# Nanobody mutants against a Deinococcus CopG family regulator

The target was a CopG family transcriptional regulator from Deinococcus.

Target sequence, possibly a single domain: MTQVKFGRHLHEKPPFEINDLTFSGLPLSLAEERRLATSGEGETEADLMNAVLDALAEVLNARAQGRHVDAGWLTENLAPADVEGILDYLRTGTAS

Starting nanobody, numbered sequentially along the chain: EVQLVESGGGLVQAGGSLRLSCVASGITVFFNPIAWYRQPPGNERDWVATIKLFTTEYADSVKGRFTVSRDNAKNTLYLQMNSLEPEDTATYYCWDKVNNIWGQGTLVTVSS

Structure prediction before any mutation:
């Protein structure tokens, strides 16, 4: 009889790359979801985007298998659609 | 403490337009994927549209007639509904998928 198990590590997805950097596919935690959900409370759209990219960098760095990234690096290396794609991957696991 | 509050519903004649609002607190409308759903009288909730950071998706039944936009300063989403049909009669809800939070809804009635 198989025991029922819980824990987000049991749902880890394949690692993924951004350019030459590799990140684990560990799903977002509830704490990370909350951090992201409150990140855009800035005064201008530029401030909102920077806050989102700072939060995304934190999430990525928790998964980094090599160098860490920051918002500046993400701005240079991600297209707008990639931000949504990474978040969808860490939530749904449909992009392999 | 995530809250979503819809408003702007009412009675409108077929062919008319309405703009619904969804005011958010505890989350931002800029980042968080938020969806519009509607529940026709006596029926299940149907997906209408979803807005994400850079993309917006629409159900085929509303594509070309409905538009979602946001005002980040007011932390508010809008649903602009044009060319309304009697079949659009429903209670309209916004939904925060990540936190699974629904608003209380706003009623739209389209008369012929």
């Amino acid at each position: 009889m198989t025991q029922v198990k819980f824990g987000r590590h049991l749902h880890e997805k394949p690692p993924f790359e951004i350019n030459d950097l590799t990140f684990s596919g560990l799903p977002l935690s509830l704490a990370e979801e909350r951090r992201l959900a409150t990140s855009g409370e800035g005064e201008t759209e530029a401030d909102l985007m920077n806050a989102v990219l700072d939060a995304l960098a934190e999430v990525l760095n928790a998964r980094a298998q090599g160098r860490h990234v920051d918002a500046g690096w993400l701005t240079e290396n991600l297209a707008p659609a990639d931000v949504e794609g990474i978040l969808d991957y860490l939530r749904t696991g449909t992009a392999s | 403490e995530v809250q979503l509050v819809e408003s702007g519903g009412g009675l409108v004649q077929a062919g008319g337009s309405l703009r619904l609002s969804c005011v958010a607190s505890g989350i931002t409308v800029f980042f968080n994927p938020i969806a519009w759903y509607r529940q026709p009288p006596g029926n299940e909730r149907d997906w209408v549209a979803t807005i994400k950071l850079f993309t917006t998706e629409y159900a085929d039944s509303v594509k070309g007639r409905f538009t979602v936009s946001r005002d980040n300063a007011k932390n508010t989403l809008y649903l602009q509904m044009n060319s309304l049909e009697p079949e659009d009669t429903a209670t309209y809800y916004c939904w925060d998928k990540v936190n699974n939070i629904w608003g209380q809804g706003t009623l739209v009635t389209v008369s012929s």

All structures and outcomes described here were computed, and none was measured.

## Phe30→Ile

Phe30→Ile, in the binder's CDR1, reduced predicted binding relative to the starting design, which served as the baseline. The mutation traded an aromatic ring for a smaller, branched side chain. Neither design could be placed reliably on the target, so contacts offered no explanation.

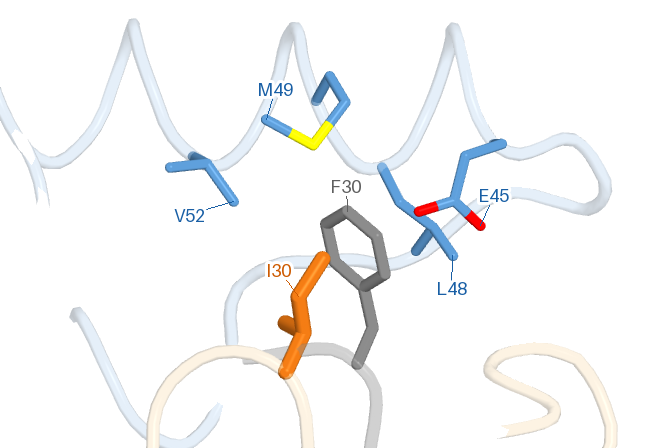
Binder Phe30→Ile with target Glu45, Leu48, Met49 and Val52, showing the old side chain in gray, the new one in orange and target residues in blue. In every panel, a dashed line is a polar contact in that particular model; only those that persist from model to model count as bonds in the text.

## Phe30→Leu and Asn32→Thr

The CDR1 mutant combining Phe30→Leu and Asn32→Thr was expected to be a weaker binder than the baseline. Leucine kept position 30 hydrophobic and threonine kept position 32 polar, but the binding geometry remained uncertain and their effects could not be separated.

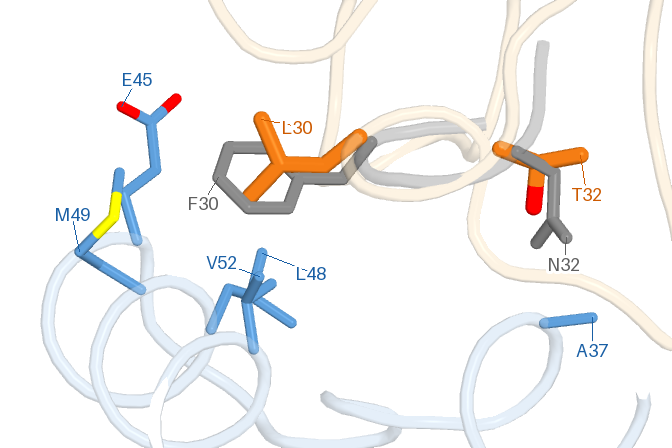
Binder Phe30→Leu and Asn32→Thr with target Ala37, Glu45, Leu48, Met49 and Val52.

## Thr28→Ala

Thr28→Ala left predicted binding essentially unchanged, and the baseline was kept. Removing this CDR1 hydroxyl had no evident cost, although that said little in a design with no settled position on the target.

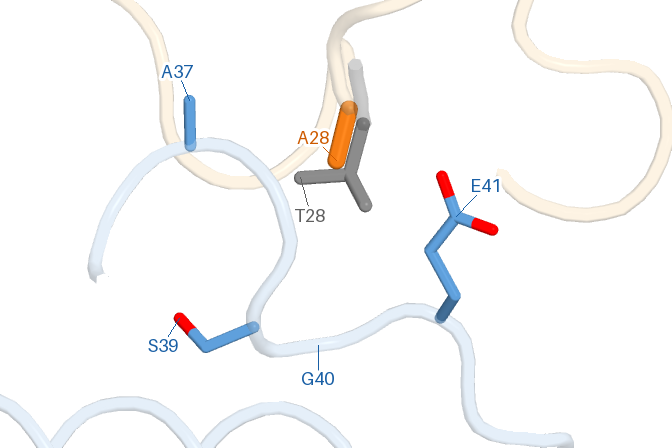
Binder Thr28→Ala with target Ala37, Ser39, Gly40 and Glu41.

## Phe30→Tyr and Leu53→Tyr

Predicted affinity decreased with Phe30→Tyr in CDR1 and Leu53→Tyr in CDR2. The first added a hydroxyl to an existing ring, while the second replaced an aliphatic side chain with a bulkier aromatic one. No dependable complex emerged to show which mattered.

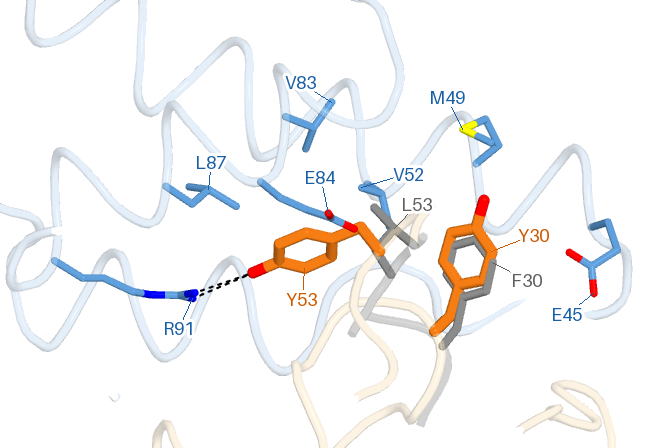
Binder Phe30→Tyr and Leu53→Tyr with target Glu45, Met49, Val52, Val83, Glu84 and Leu87.

## Phe30→Met

Phe30→Met was computed to be unfavorable. Its contacts were again uncertain, but methionine, like isoleucine, had failed to stand in for phenylalanine. This suggested that hydrophobicity alone was not enough at binder position 30.

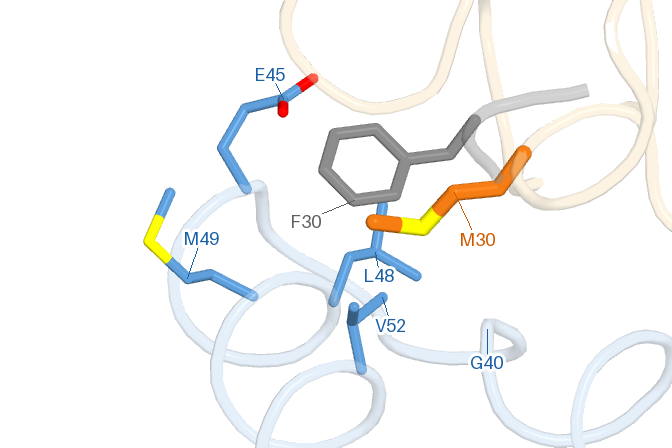
Binder Phe30→Met with target Gly40, Glu45, Leu48, Met49 and Val52.

## Thr28→Phe, Phe31→Met and Phe54→Pro

Together, Thr28→Phe, Phe31→Met and Phe54→Pro reduced predicted binding. They added a ring at one CDR1 position, removed one at another, and put a backbone-constraining proline into CDR2. Without a trustworthy model of the complex, the loss could not be traced.

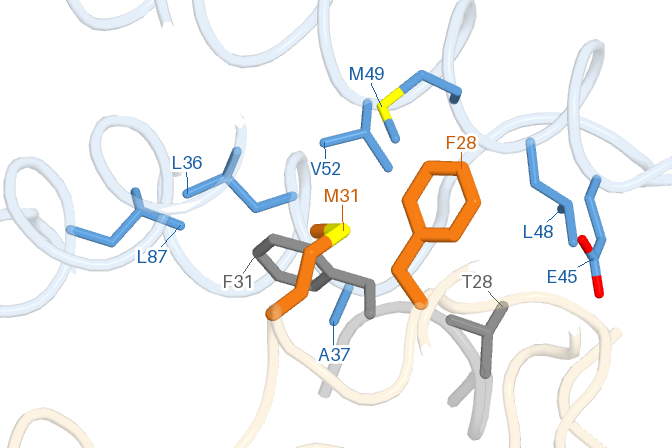
Binder Thr28→Phe and Phe31→Met with target Leu36, Ala37, Leu48, Met49, Val52 and Leu87.

## Thr28→Asn and Phe30→Glu

With Thr28→Asn and Phe30→Glu, the nanobody was expected to be a weaker binder. Glutamate put a negative charge in place of a hydrophobic ring, the more drastic of the two changes, but no reliable contacts tied the result to it. The starting design remained the baseline.

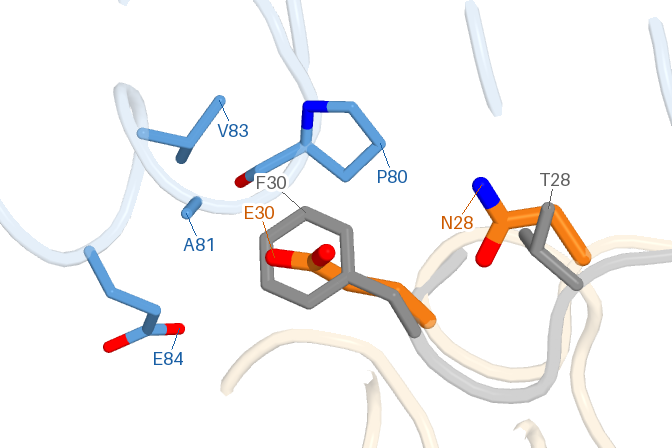
Binder Thr28→Asn and Phe30→Glu with target Pro80, Ala81, Val83 and Glu84, the old binder overlaid on the new pose.

## Ile27→Thr, Phe31→Ile and Asn32→Gln

Predicted affinity increased with the CDR1 mutations Ile27→Thr, Phe31→Ile and Asn32→Gln, and this mutant became the baseline. For the first time, the nanobody took up a well-defined position on the target.

Binder Ile31 lay against target Leu36, Val52 and Leu87, a hydrophobic patch formed by helical residues. Binder Gln32 rested on target Ala37 and hydrogen-bonded to target Arg91, while binder Thr27 only grazed Ala37. Isoleucine may have fitted the patch better than a ring, and glutamine had more reach than asparagine, but neither mutation was tested alone.

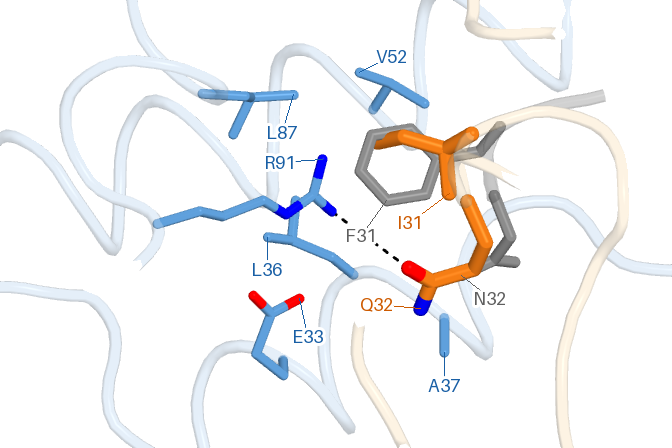
Binder Phe31→Ile and Asn32→Gln with target Leu36, Ala37, Val52, Leu87 and Arg91.

## Pro33→Leu, Leu53→Tyr and Thr55→Ala

Pro33→Leu, Leu53→Tyr and Thr55→Ala sharply reduced predicted binding, and the defined binding mode was lost. In the baseline, CDR1 Pro33 had leaned on target Arg91. CDR2 Leu53 had contacted target Met49, and its backbone had hydrogen-bonded to target Glu84, which binder Thr55 held through both backbone and side chain.

Alanine removed the threonine hydroxyl, leucine gave up proline's rigidity, and tyrosine may have been too bulky at 53. Any of these could have contributed, although both mutants carrying Tyr53 had fared worse than their baselines.

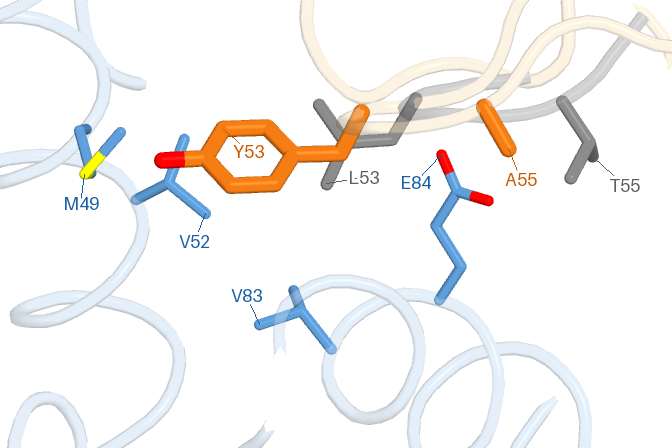
Binder Leu53→Tyr and Thr55→Ala with target Met49, Val52, Val83 and Glu84.

## Phe30→Gly

On its own, Phe30→Gly was computed to be unfavorable. The baseline's ring had sat against Leu48, Met49 and Val52 on a target helix, and without it the nanobody could no longer be placed with confidence. Glycine left nothing to cover that hydrophobic surface and may also have loosened CDR1. Together with the earlier substitutions, this pointed to a preference for an aromatic side chain.

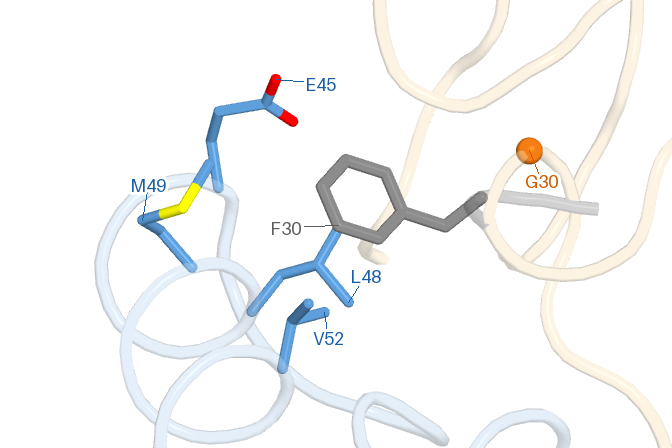
Binder Phe30→Gly with target Glu45, Leu48, Met49 and Val52.

## Lys52→Glu, Phe54→Lys and Val98→Gln

Predicted affinity decreased steeply with Lys52→Glu and Phe54→Lys in CDR2 and Val98→Gln in CDR3. Binder Lys52 had formed a salt bridge with target Asp88 and lain against target Glu84. Binder Phe54 had contacted target Met49, Pro80 and Glu84, and binder Val98 had touched target Glu33.

The mutant had no convincing bound arrangement. Reversing the charge at 52 beside two acidic target residues was a plausible cause, though the other mutations could not be ruled out.

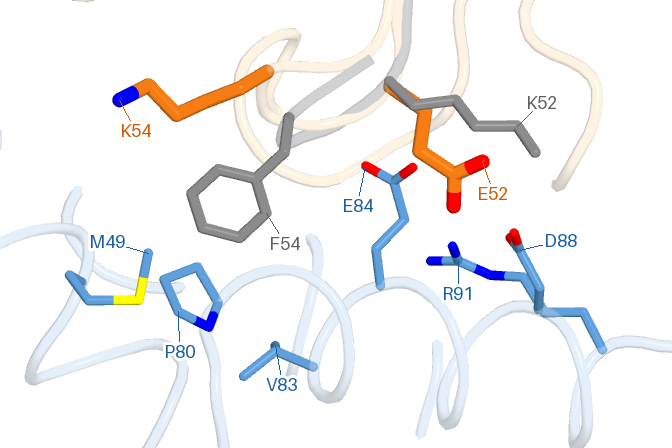
Binder Lys52→Glu and Phe54→Lys with target Met49, Pro80, Glu84 and Asp88, the mutant overlaid on the baseline's pose.

## Phe54→Gln and Val98→Ile

Phe54→Gln with Val98→Ile improved predicted binding, and both were carried into the new baseline. Binder Gln54 gave up the ring's contact with target Met49 but stayed against target Pro80 and Glu84, keeping its backbone hydrogen bond to Glu84. Binder Ile98, one carbon larger than valine, retained target Glu33 and also reached target Arg91.

A neutral polar side chain may have suited the acidic surroundings of position 54, and the added packing at 98 may have helped. Their shares of the gain were unknown.

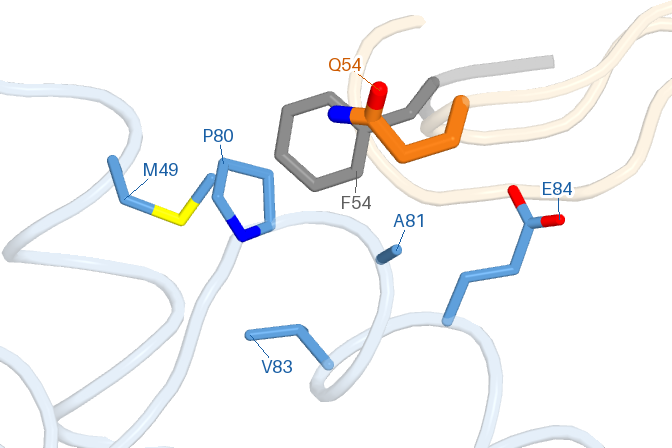
Binder Phe54→Gln with target Met49, Pro80, Ala81, Val83 and Glu84.

## Thr27→Ile

Thr27→Ile, which restored the starting residue, was expected to give a much stronger binder and became the baseline. Where threonine had only brushed target Ala37, isoleucine packed against it. Binder Ile31 also gained contact with Ala37 while losing target Leu87.

The larger, nonpolar side chain probably covered the alanine's methyl group better and helped seat CDR1. This single mutation also suggested that the earlier CDR1 gain had come from positions 31 or 32, despite Thr27.

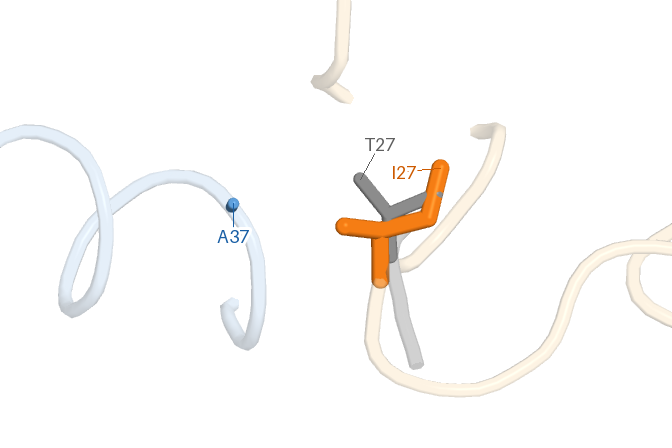
Binder Thr27→Ile with target Ala37.

## Gln54→Phe, Glu57→Asp and Ile98→Val

The combination of Gln54→Phe, Glu57→Asp and Ile98→Val was computed to be strongly unfavorable. In the current baseline, the side chain of binder Gln54 had hydrogen-bonded to the target backbone at Pro80 and Glu84, where a loop runs into a helix. Phenylalanine regained target Met49 but could not make those bonds. Binder Val98 lost target Arg91, and neither acidic residue at CDR2 position 57 touched the target consistently.

The result supported keeping Gln54 and Ile98 as a pair, although an indirect effect of Asp57 remained possible.

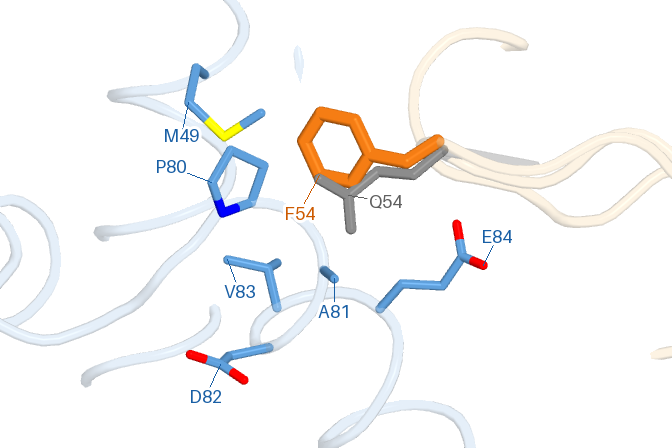
Binder Gln54→Phe with target Met49, Pro80, Ala81, Val83 and Glu84.

## Thr28→Asn, Phe30→Tyr and Ile34→Leu

Predicted binding was improved by Thr28→Asn, Phe30→Tyr and Ile34→Leu, and all three entered the baseline. Binder Tyr30 kept the ring's packing on target Leu48, Met49 and Val52 and added a hydrogen bond to target Glu45. Meanwhile, the binder's framework residue Asn72 lost its own bond to Glu45.

Binder Asn28 preserved a backbone-to-backbone hydrogen bond with target Ala37. Its side chain bonded to the backbone of target Thr38 and Ser39, at the end of a helix, where threonine had used Ala37 and Ser39. Binder position 34 made no lasting target contact before or after.

Tyrosine's hydroxyl offered a plausible reason for the gain, but it was not isolated. Asn28 and Tyr30 had each appeared in mutants with reduced predicted binding, so their value probably depended on the accompanying mutations or an established binding mode.

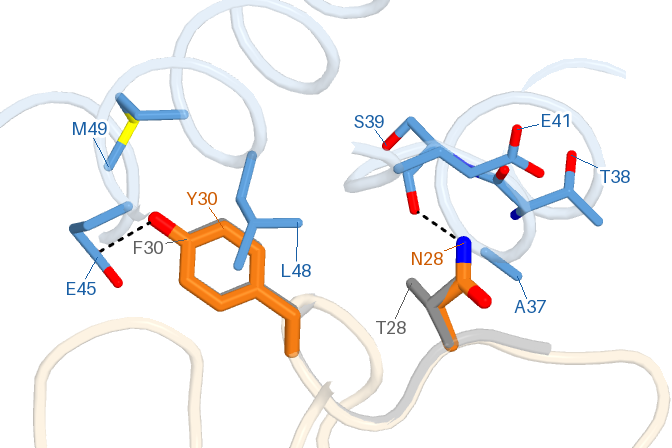
Binder Thr28→Asn and Phe30→Tyr with target Ala37, Thr38, Ser39, Glu45, Leu48 and Met49.

## Lys97→Arg

Lys97→Arg in CDR3 made no appreciable difference to predicted affinity and was not adopted. Lysine had only skimmed target Ala95 and Ser96 at the chain's end, and arginine found no steady partner. The position appeared peripheral to the interface.

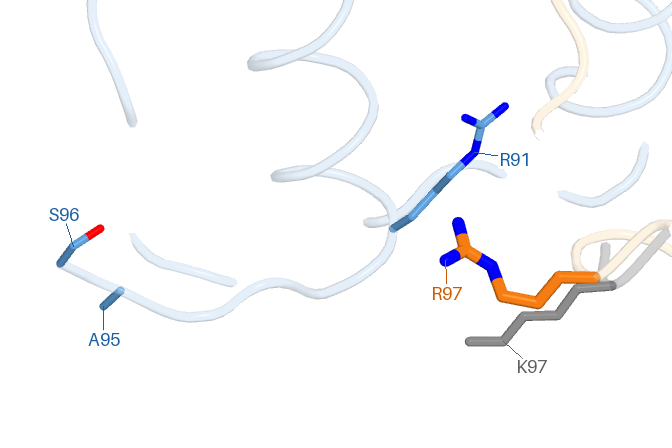
Binder Lys97→Arg with target Arg91, Ala95 and Ser96.

## Asn28→Ile, Gln32→Leu and Gln54→Leu

The mutant carrying Asn28→Ile, Gln32→Leu and Gln54→Leu was expected to be a far weaker binder, and its placement on the target became uncertain. Binder Gln32 had rested on target Ala37, while the amides of binder Asn28 and Gln54 had bonded to the target backbone at Thr38 and Ser39 and at Pro80 and Glu84, respectively. Aliphatic side chains could not supply those hydrogen bonds. That loss was a likely cause, though no single mutation could be blamed.

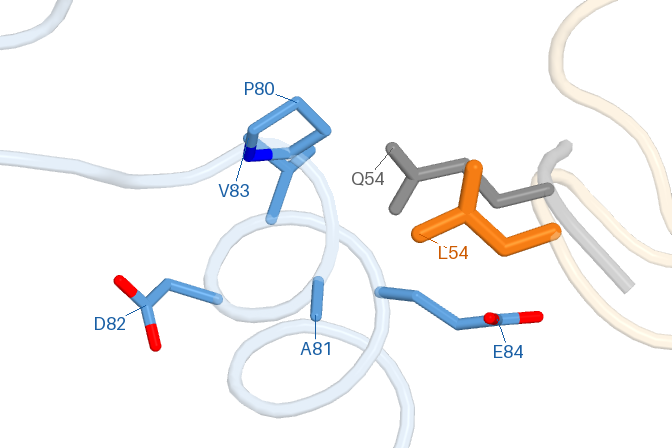
Binder Gln54→Leu with target Pro80, Ala81, Asp82, Val83 and Glu84.

## The best design and what the target wants

The best design was the baseline established by Thr28→Asn, Phe30→Tyr and Ile34→Leu, which also carried Phe31→Ile, Asn32→Gln, Phe54→Gln and Val98→Ile. It had a confidently modelled interface and was expected to be a much stronger binder than the starting nanobody.

Final sequence: EVQLVESGGGLVQAGGSLRLSCVASGINVYIQPLAWYRQPPGNERDWVATIKLQTTEYADSVKGRFTVSRDNAKNTLYLQMNSLEPEDTATYYCWDKINNIWGQGTLVTVSS

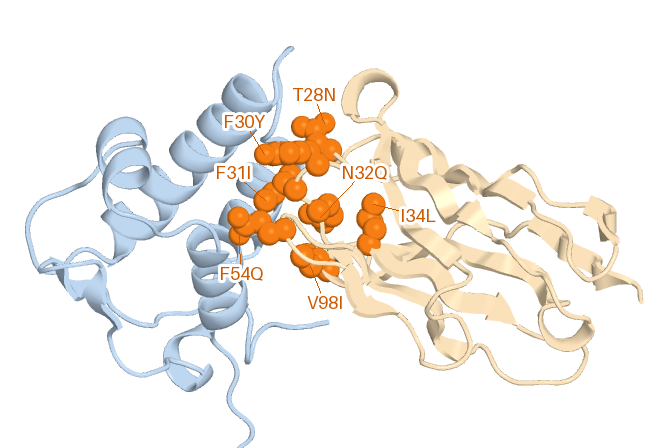
The whole final complex, with the target in pale blue, the binder in pale orange and side chains that differ from the start as orange spheres.

The predictions favored a hydrophobic center built largely from CDR1. Binder Ile27 covered target Ala37, and binder Ile31 met target Leu36, Ala37 and Val52. An aromatic ring at binder position 30 lay across target Leu48, Met49 and Val52, with tyrosine also reaching Glu45. Binder Leu53 extended this center to target Met49 and Val83. Single mutations gave the clearest support to isoleucine at 27 and the ring at 30, while the other preferences rested on combined mutations and modelled contacts.

Around that center, the predictions favored polar partners: amides at binder positions 28 and 54 for the target backbone, binder Thr55 for target Glu84, and positively charged binder Lys52 for target Asp88. Binder Gln32 added packing on target Ala37, and binder Pro33 and Ile98 on target Arg91.

The predictions argued against threonine at binder position 27 and nonaromatic residues at 30. More tentatively, they disfavored tyrosine at 53, a negative charge at 52, and hydrophobic replacements for the hydrogen-bonding side chains at 28, 54 and 55.